Student: The target is a DUF1320 domain-containing protein from Pseudoalteromonas, with this sequence: MFVSTSHTINTIGMHLLVQFAQGRFNSDSYATEEDLTTALLQSPTTELQQQIYDWFSTAKTNVDALIFGYVAKFSLSMDDIEQSLLPGLAADLMRYELCTNDADEGISKRRDNAIKQLEKIDKGVIQLKSSTPKLSSKTIKTIKPASQFNWSGY

The starting minibinder is: GSSAEEILFEYKFKKHLKELKIFMIVFSKYRSEEVGKFLEKAYKELIKQKSLKEAIRVVKKYYKETEKKQGGEREALLNFLDMMAWFLEENFQ

Predicted starting complex, target first:
Amino acid sequence: MFVSTSHTINTIGMHLLVQFAQGRFNSDSYATEEDLTTALLQSPTTELQQQIYDWFSTAKTNVDALIFGYVAKFSLSMDDIEQSLLPGLAADLMRYELCTNDADEGISKRRDNAIKQLEKIDKGVIQLKSSTPKLSSKTIKTIKPASQFNWSGY
Amino acid sequence: GSSAEEILFEYKFKKHLKELKIFMIVFSKYRSEEVGKFLEKAYKELIKQKSLKEAIRVVKKYYKETEKKQGGEREALLNFLDMMAWFLEENFQ
Repeated sequence: MFVSTSHTINTIGMHLLVQFAQGRFNSDSYATEEDLTTALLQSPTTELQQQIYDWFSTAKTNVDALIFGYVAKFSLSMDDIEQSLLPGLAADLMRYELCTNDADEGISKRRDNAIKQLEKIDKGVIQLKSSTPKLSSKTIKTIKPASQFNWSGY
Repeated sequence: GSSAEEILFEYKFKKHLKELKIFMIVFSKYRSEEVGKFLEKAYKELIKQKSLKEAIRVVKKYYKETEKKQGGEREALLNFLDMMAWFLEENFQ
């Protein structure tokens, strides 16, 4: 929901992700950039690639669940989420979650700041609505969802 | 034998079922018991599907049912079901 696999890779960087994956799995093989690309952006086909996929998916589940725990009461649309600070907070939380054994001070501070911002959102100090459509009382006649899935073709 | 697409979907879908269930449980805490039962029924149907297209058709079915409803939870439930469809498409193509 909040975590995007491609956004996470782009934000963290593939080289750092490969580094995070090393020595983490019950395997004699070293993880390569090709292993991460195959596992996360295509289809895991080897045991190592399945372990990489499972590792990343578990982190994604934990981060998505954490964020949703703070914001589920707001009934956000996908556009509200995409226009908010939540995707950036998700990336910071993913970086921490994926590097659990050797988080440096910078990664830990980004996590702490993300949690503080989520607490402010929960309390109403920070508002999550996308930038309000240029407000005009005279144009309230037509109200559309901020984002809508394209159901055609299904 | 299953197609390569069906095998990939089943593997990925099983890995994301926990997240889907957590989202439905957390969302339901802020809603009526009726919404909780509605989403549980949707989840039970959703876990049986073998392709992305079939899974999204299940979400579409419950979205269309929700469009016919009245009351204050209608828009929140429509937003949640829309989000579920985006989640499925993003994670499975």

Tutor: All structures and outcomes here are computed predictions, untested by experiment.

Student: How does M84V/W86F affect recognition of the target?

Tutor: Predicted recognition improves, and this variant becomes the running best. Both positions are in binder helix 4. Residue 84 makes no steady contact before or after, while F86 keeps tryptophan's partners, target M78, Q148 and F149. Binder R31 gains a hydrogen bond to target A72's backbone. The smaller ring may fit better, but neither mutation can be credited alone.

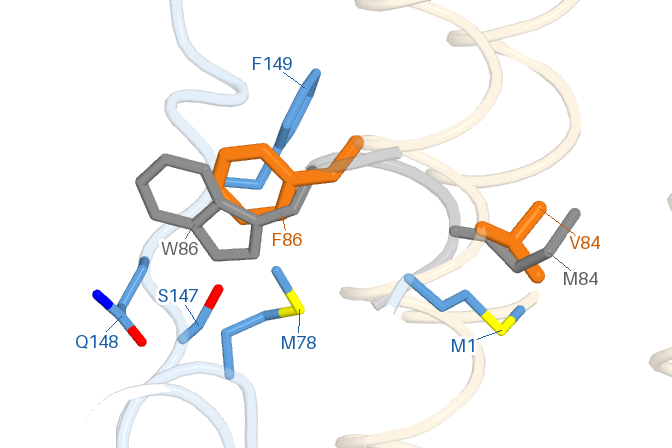
M84V/W86F near target M78, Q148 and F149, with old side chains gray, new ones orange and target residues blue. Throughout, dashed lines are the polar contacts of just the one model drawn; the description keeps to bonds found in a majority of the models.

Student: Is F80I a stronger binder, a weaker one, or no change?

Tutor: Much weaker, as predicted. F80, in helix 4, rests against target F68, and with isoleucine the binder cannot be placed reliably. A shorter, branched side chain probably cannot replace that aromatic contact.

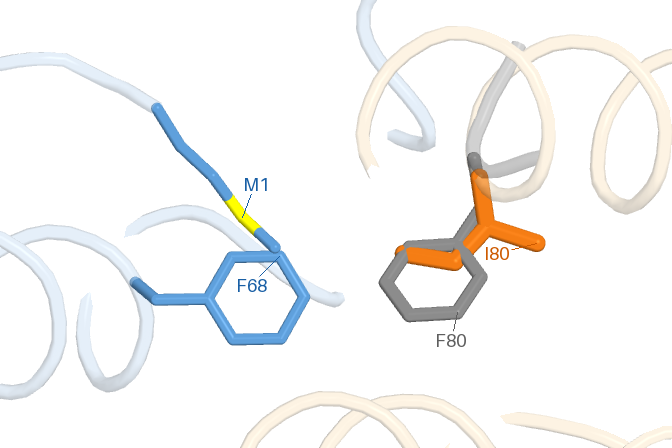
F80I with target M1 and F68.

Student: Does L78T reduce the binder's hold?

Tutor: Yes, the predicted hold drops sharply, leaving no dependable arrangement. L78, in helix 4, has no steady target contact, so contacts don't explain this. Threonine, more polar and less suited to helices, may unsettle the binder's own fold.

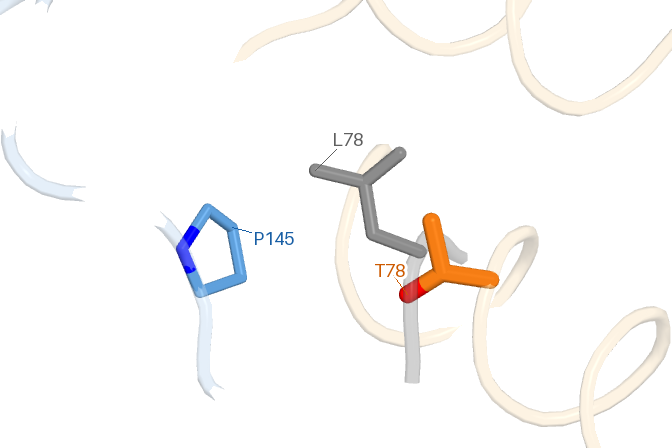
L78T, overlaid on the earlier pose, with target P145.

Student: What does D82E do to recognition?

Tutor: Predicted recognition suffers badly. From helix 4, D82 hydrogen-bonds to target S147 and the backbone of Q148 and F149. With glutamate, the docking becomes uncertain. The charge is unchanged, so the extra length probably puts the carboxylate out of register with that loop.

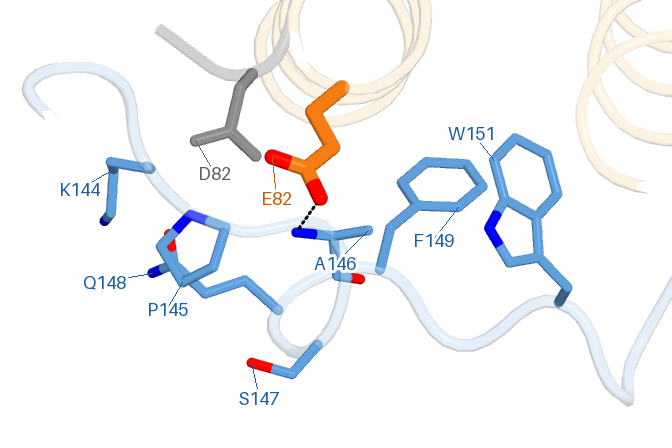
D82E beside the target stretch including S147, Q148 and F149.

Student: Where does R31Y fall: stronger, weaker or unchanged?

Tutor: Far weaker in the prediction. R31, in a binder loop, hydrogen-bonds to target A72's backbone, and the tyrosine variant finds no convincing position. A stiff ring may be a poor substitute for arginine's flexible reach to a carbonyl.

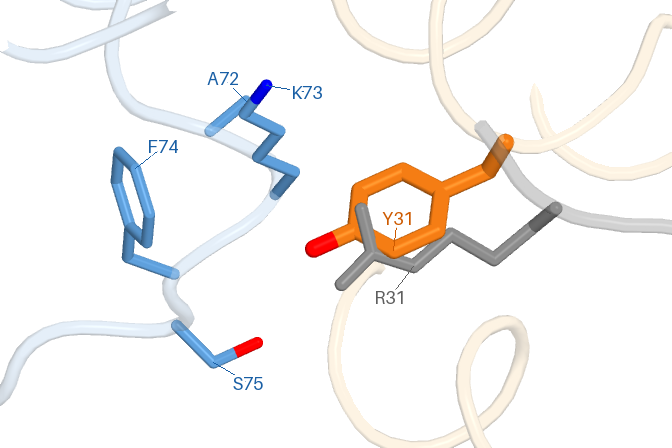
R31Y with target A72, K73, F74 and S75.

Student: Does Y30A/A85D loosen the hold?

Tutor: Yes, the modelled hold is greatly reduced, and the placement is unreliable. Y30, in helix 1, lies against target A72 and K73, and A85, in helix 4, against target F149 and W151. Removing a ring or pushing a charge among aromatics could each be responsible.

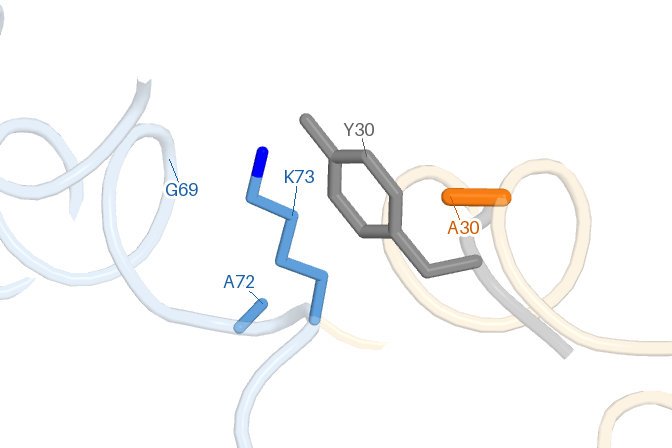
Y30A from this variant, overlaid on the earlier pose, with target G69, A72 and K73.

Student: How is recognition with E19L/Y30D?

Tutor: It is predicted to suffer greatly. In helix 1, L19 touches target T61 and A65 but loses glutamate's hydrogen bond to T61, while D30 gives up tyrosine's contacts with target A72 and K73. Binder R31 also loses its bond to target A72, and binder M83 its contact with target I81. Both variants lacking Y30 fare poorly, which suggests the ring matters, though neither isolates it.

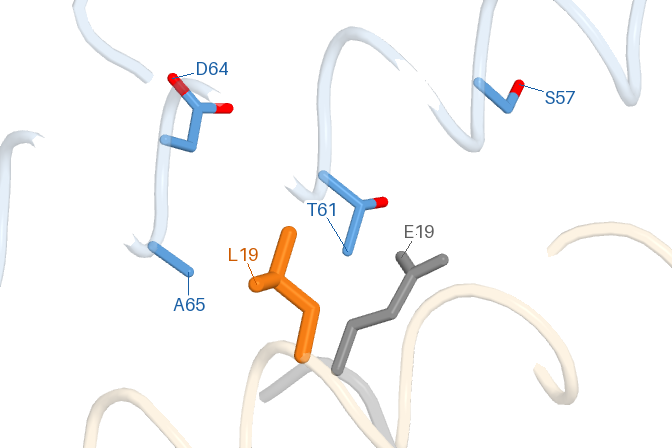
E19L from this variant with target S57, T61, D64 and A65.

Student: Stronger, weaker or no change for K60R?

Tutor: A much weaker predicted binder, with no trustworthy docking. The binder's K60, in helix 3, lies along target W151 and hydrogen-bonds to target Y154's backbone. Arginine keeps the charge, so its broader tip may be the difficulty.

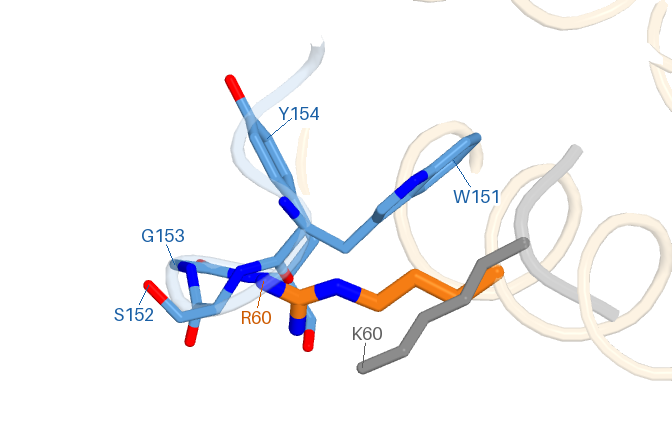
K60R, overlaid on the earlier pose, with target W151 through Y154.

Student: Is the hold reduced by K53F?

Tutor: Yes, heavily, by prediction. K53, in helix 3, leans on target Y154. Phenylalanine could in principle stack there, yet no clear bound arrangement emerges. The site may need lysine's flexibility or charge.

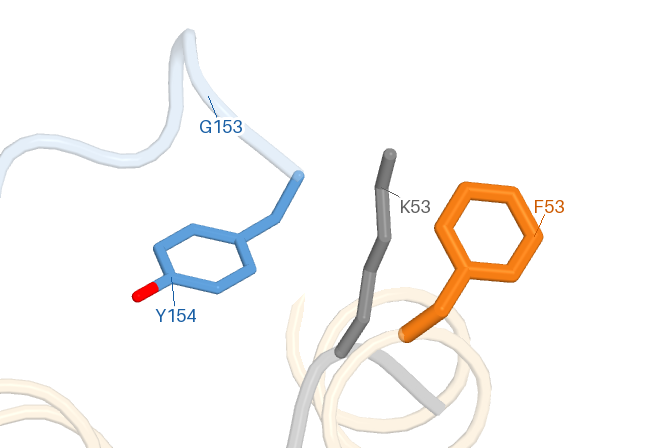
K53F, overlaid on the earlier pose, with target G153 and Y154.

Student: And recognition with K53W?

Tutor: Predicted recognition falls steeply. Tryptophan replaces the same lysine beside target Y154, and the binder's position is again uncertain. That supports the inference that bulky rings don't suit this spot.

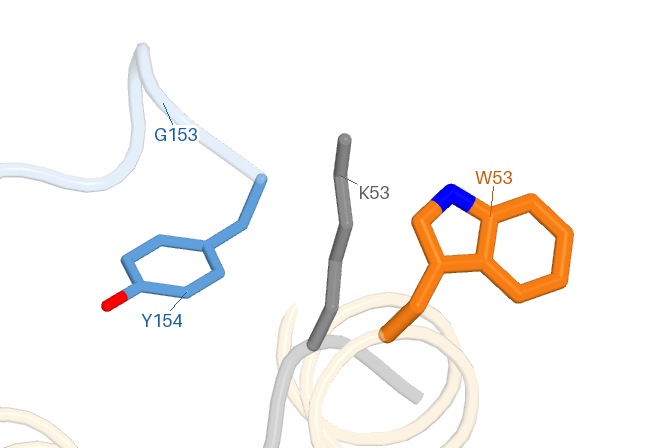
K53W, overlaid on the earlier pose, with target G153 and Y154.

Student: Would you class A85V as stronger, weaker or unchanged?

Tutor: Weaker, in the prediction. Alanine sits against target F149 and W151, whereas valine makes no steady contact and the binder shifts. Binder K21 and I25 now meet target W151, but binder K15 loses its salt bridge to target D54, and binder K53 and I56 leave target Y154 and F149, respectively. There seems to be room for little more than a methyl group, which would also fit the A85D-containing variant.

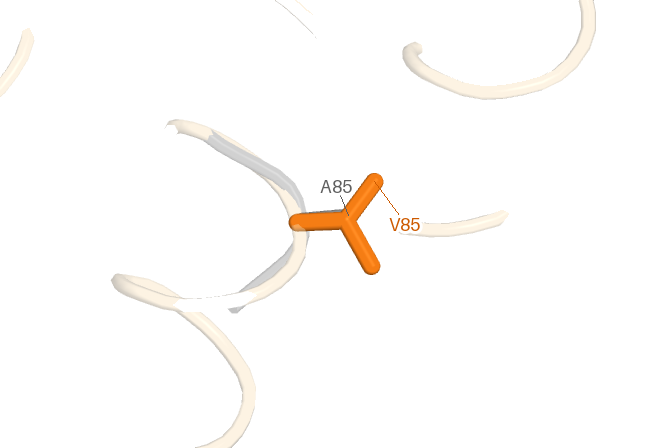
A85V, with the old binder overlaid on the new pose and no target residue near enough to draw.

Student: Does R31I/K53R weaken the hold?

Tutor: Yes, the computed hold is far poorer, with no reliable placement. Isoleucine's side chain cannot make R31's hydrogen bond to target A72, and arginine changes the shape presented to target Y154. Both positions have been sensitive before, so either mutation could be the cause.

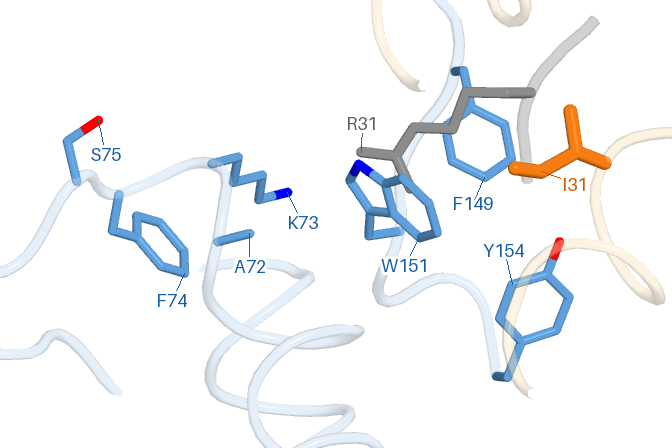
R31I from this variant, with target residues including A72, K73 and S75.

Student: What happens to recognition with K60M?

Tutor: Predicted recognition looks essentially the same, so the running best stays M84V/W86F. Methionine keeps the contact with target W151 and loses the hydrogen bond to target Y154, which binder L52 now touches. Taken with K60R, this suggests a slender chain matters more here than charge.

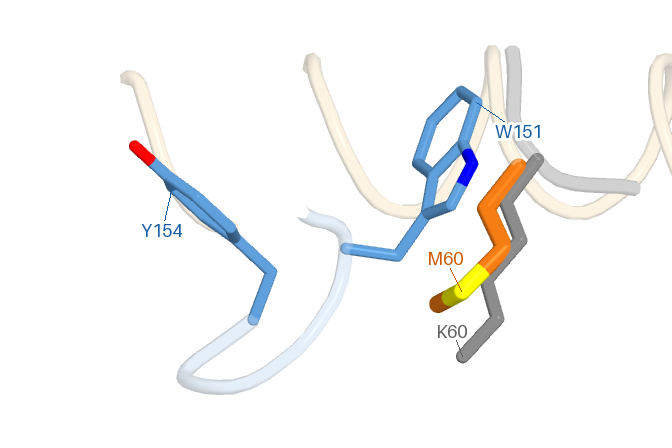
K60M with target W151 and Y154.

Student: Which bin for F23L: stronger, weaker or no change?

Tutor: Stronger, as modelled, and it joins the running best. In helix 1, leucine keeps phenylalanine's contacts with target M1, D64 and F68. Binder K15 gains contact with target Y53 and binder E19 a salt bridge to the target's K60, although binder M83 loses target I81. A smaller hydrophobic side chain may let the helix seat better.

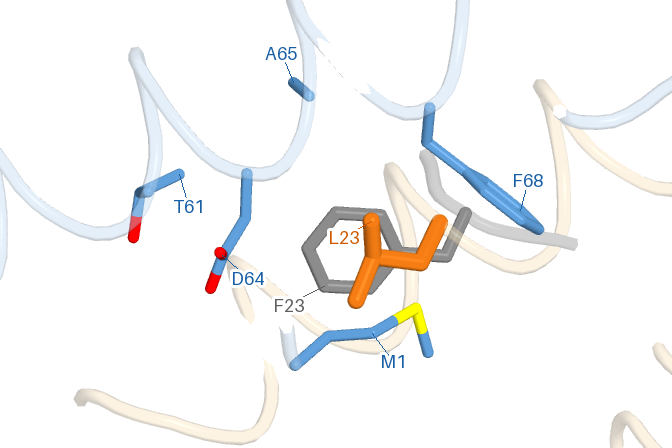
F23L with target M1, T61, D64, A65 and F68.

Student: Does Y11H lessen the hold?

Tutor: Yes, the predicted hold falls a long way. Y11, in helix 1, nestles against target P44, Q50 and Y53, and hydrogen-bonds to D54 and Q50's backbone. With histidine, the docking is unresolved, probably because the shorter ring cannot both fill that space and reach those partners.

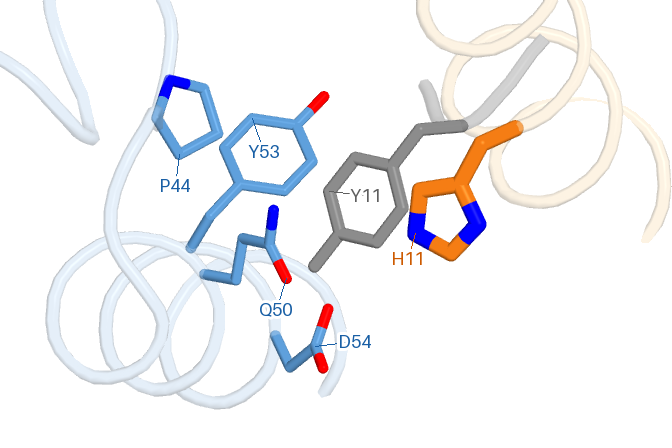
Y11H, overlaid on the earlier pose, with target P44, Q50, Y53 and D54.

Student: How does K15H change recognition?

Tutor: Predicted recognition improves, and this mutation is carried forward too. In helix 1, histidine keeps lysine's contacts with target Y53 and D54, trades the D54 salt bridge for a hydrogen bond, and adds contact with target S57. A compact polar ring may fit this surface more snugly.

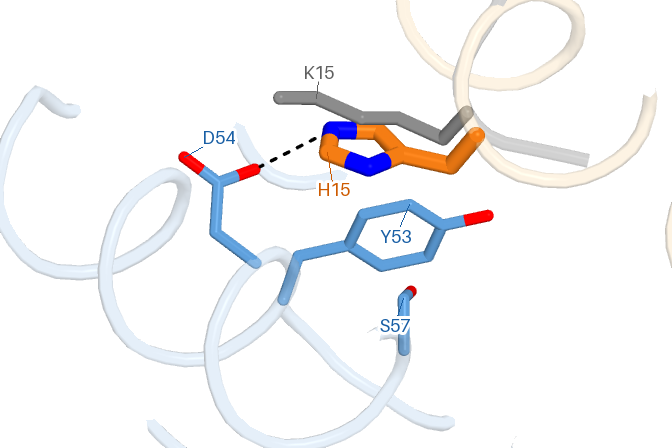
K15H with target Y53, D54 and S57.

Student: Is V26I/N91E stronger, weaker or unchanged?

Tutor: Much weaker by prediction, without a credible bound position. V26, in helix 1, meets target F68, while N91, in helix 4, only grazes the target's K60. Isoleucine might crowd F68, but the added charge could also matter, and the two cannot be separated.

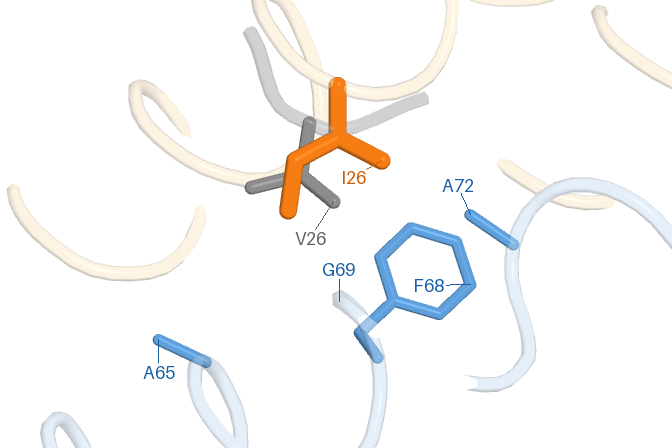
V26I from this variant, overlaid on the earlier pose, with target A65, F68, G69 and A72.

Student: Which design is best overall?

Tutor: The one carrying K15H/F23L/M84V/W86F. It is predicted to bind far better than the start, with a confidently modelled interface: GSSAEEILFEYKFKHHLKELKILMIVFSKYRSEEVGKFLEKAYKELIKQKSLKEAIRVVKKYYKETEKKQGGEREALLNFLDMVAFFLEENFQ

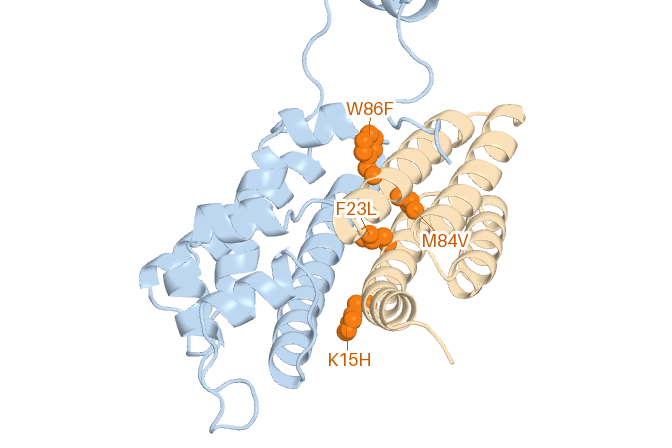
The final complex, with the target pale blue, the binder pale orange and side chains differing from the start as orange spheres.

Student: What does this target want from a binder?

Tutor: The predictions favor close fit in three regions. Around target Y53 and D54, they favor side chains that combine surface contact with hydrogen bonding: the binder's Y11, H15 and H16, with E19 reaching target K60 and T61 nearby.

Around target F68, they favor hydrophobic cover from binder L23, V26, F27 and F80, with leucine preferred at 23 and the ring retained at 80. Beside that patch, binder Y30 and R31 engage target A72.

Along target S147 to Y154, they favor a short hydrogen-bonding aspartate at binder position 82, a tiny alanine at 85, an aromatic at 86, lysine at 53, and slender lysine or methionine at 60.

They argue against extra bulk at binder positions 53, 60, 82 and 85, smaller replacements for Y11 or F80, and giving up R31 or, less certainly, Y30. They also favor keeping L78, even though it makes no steady contact with the target.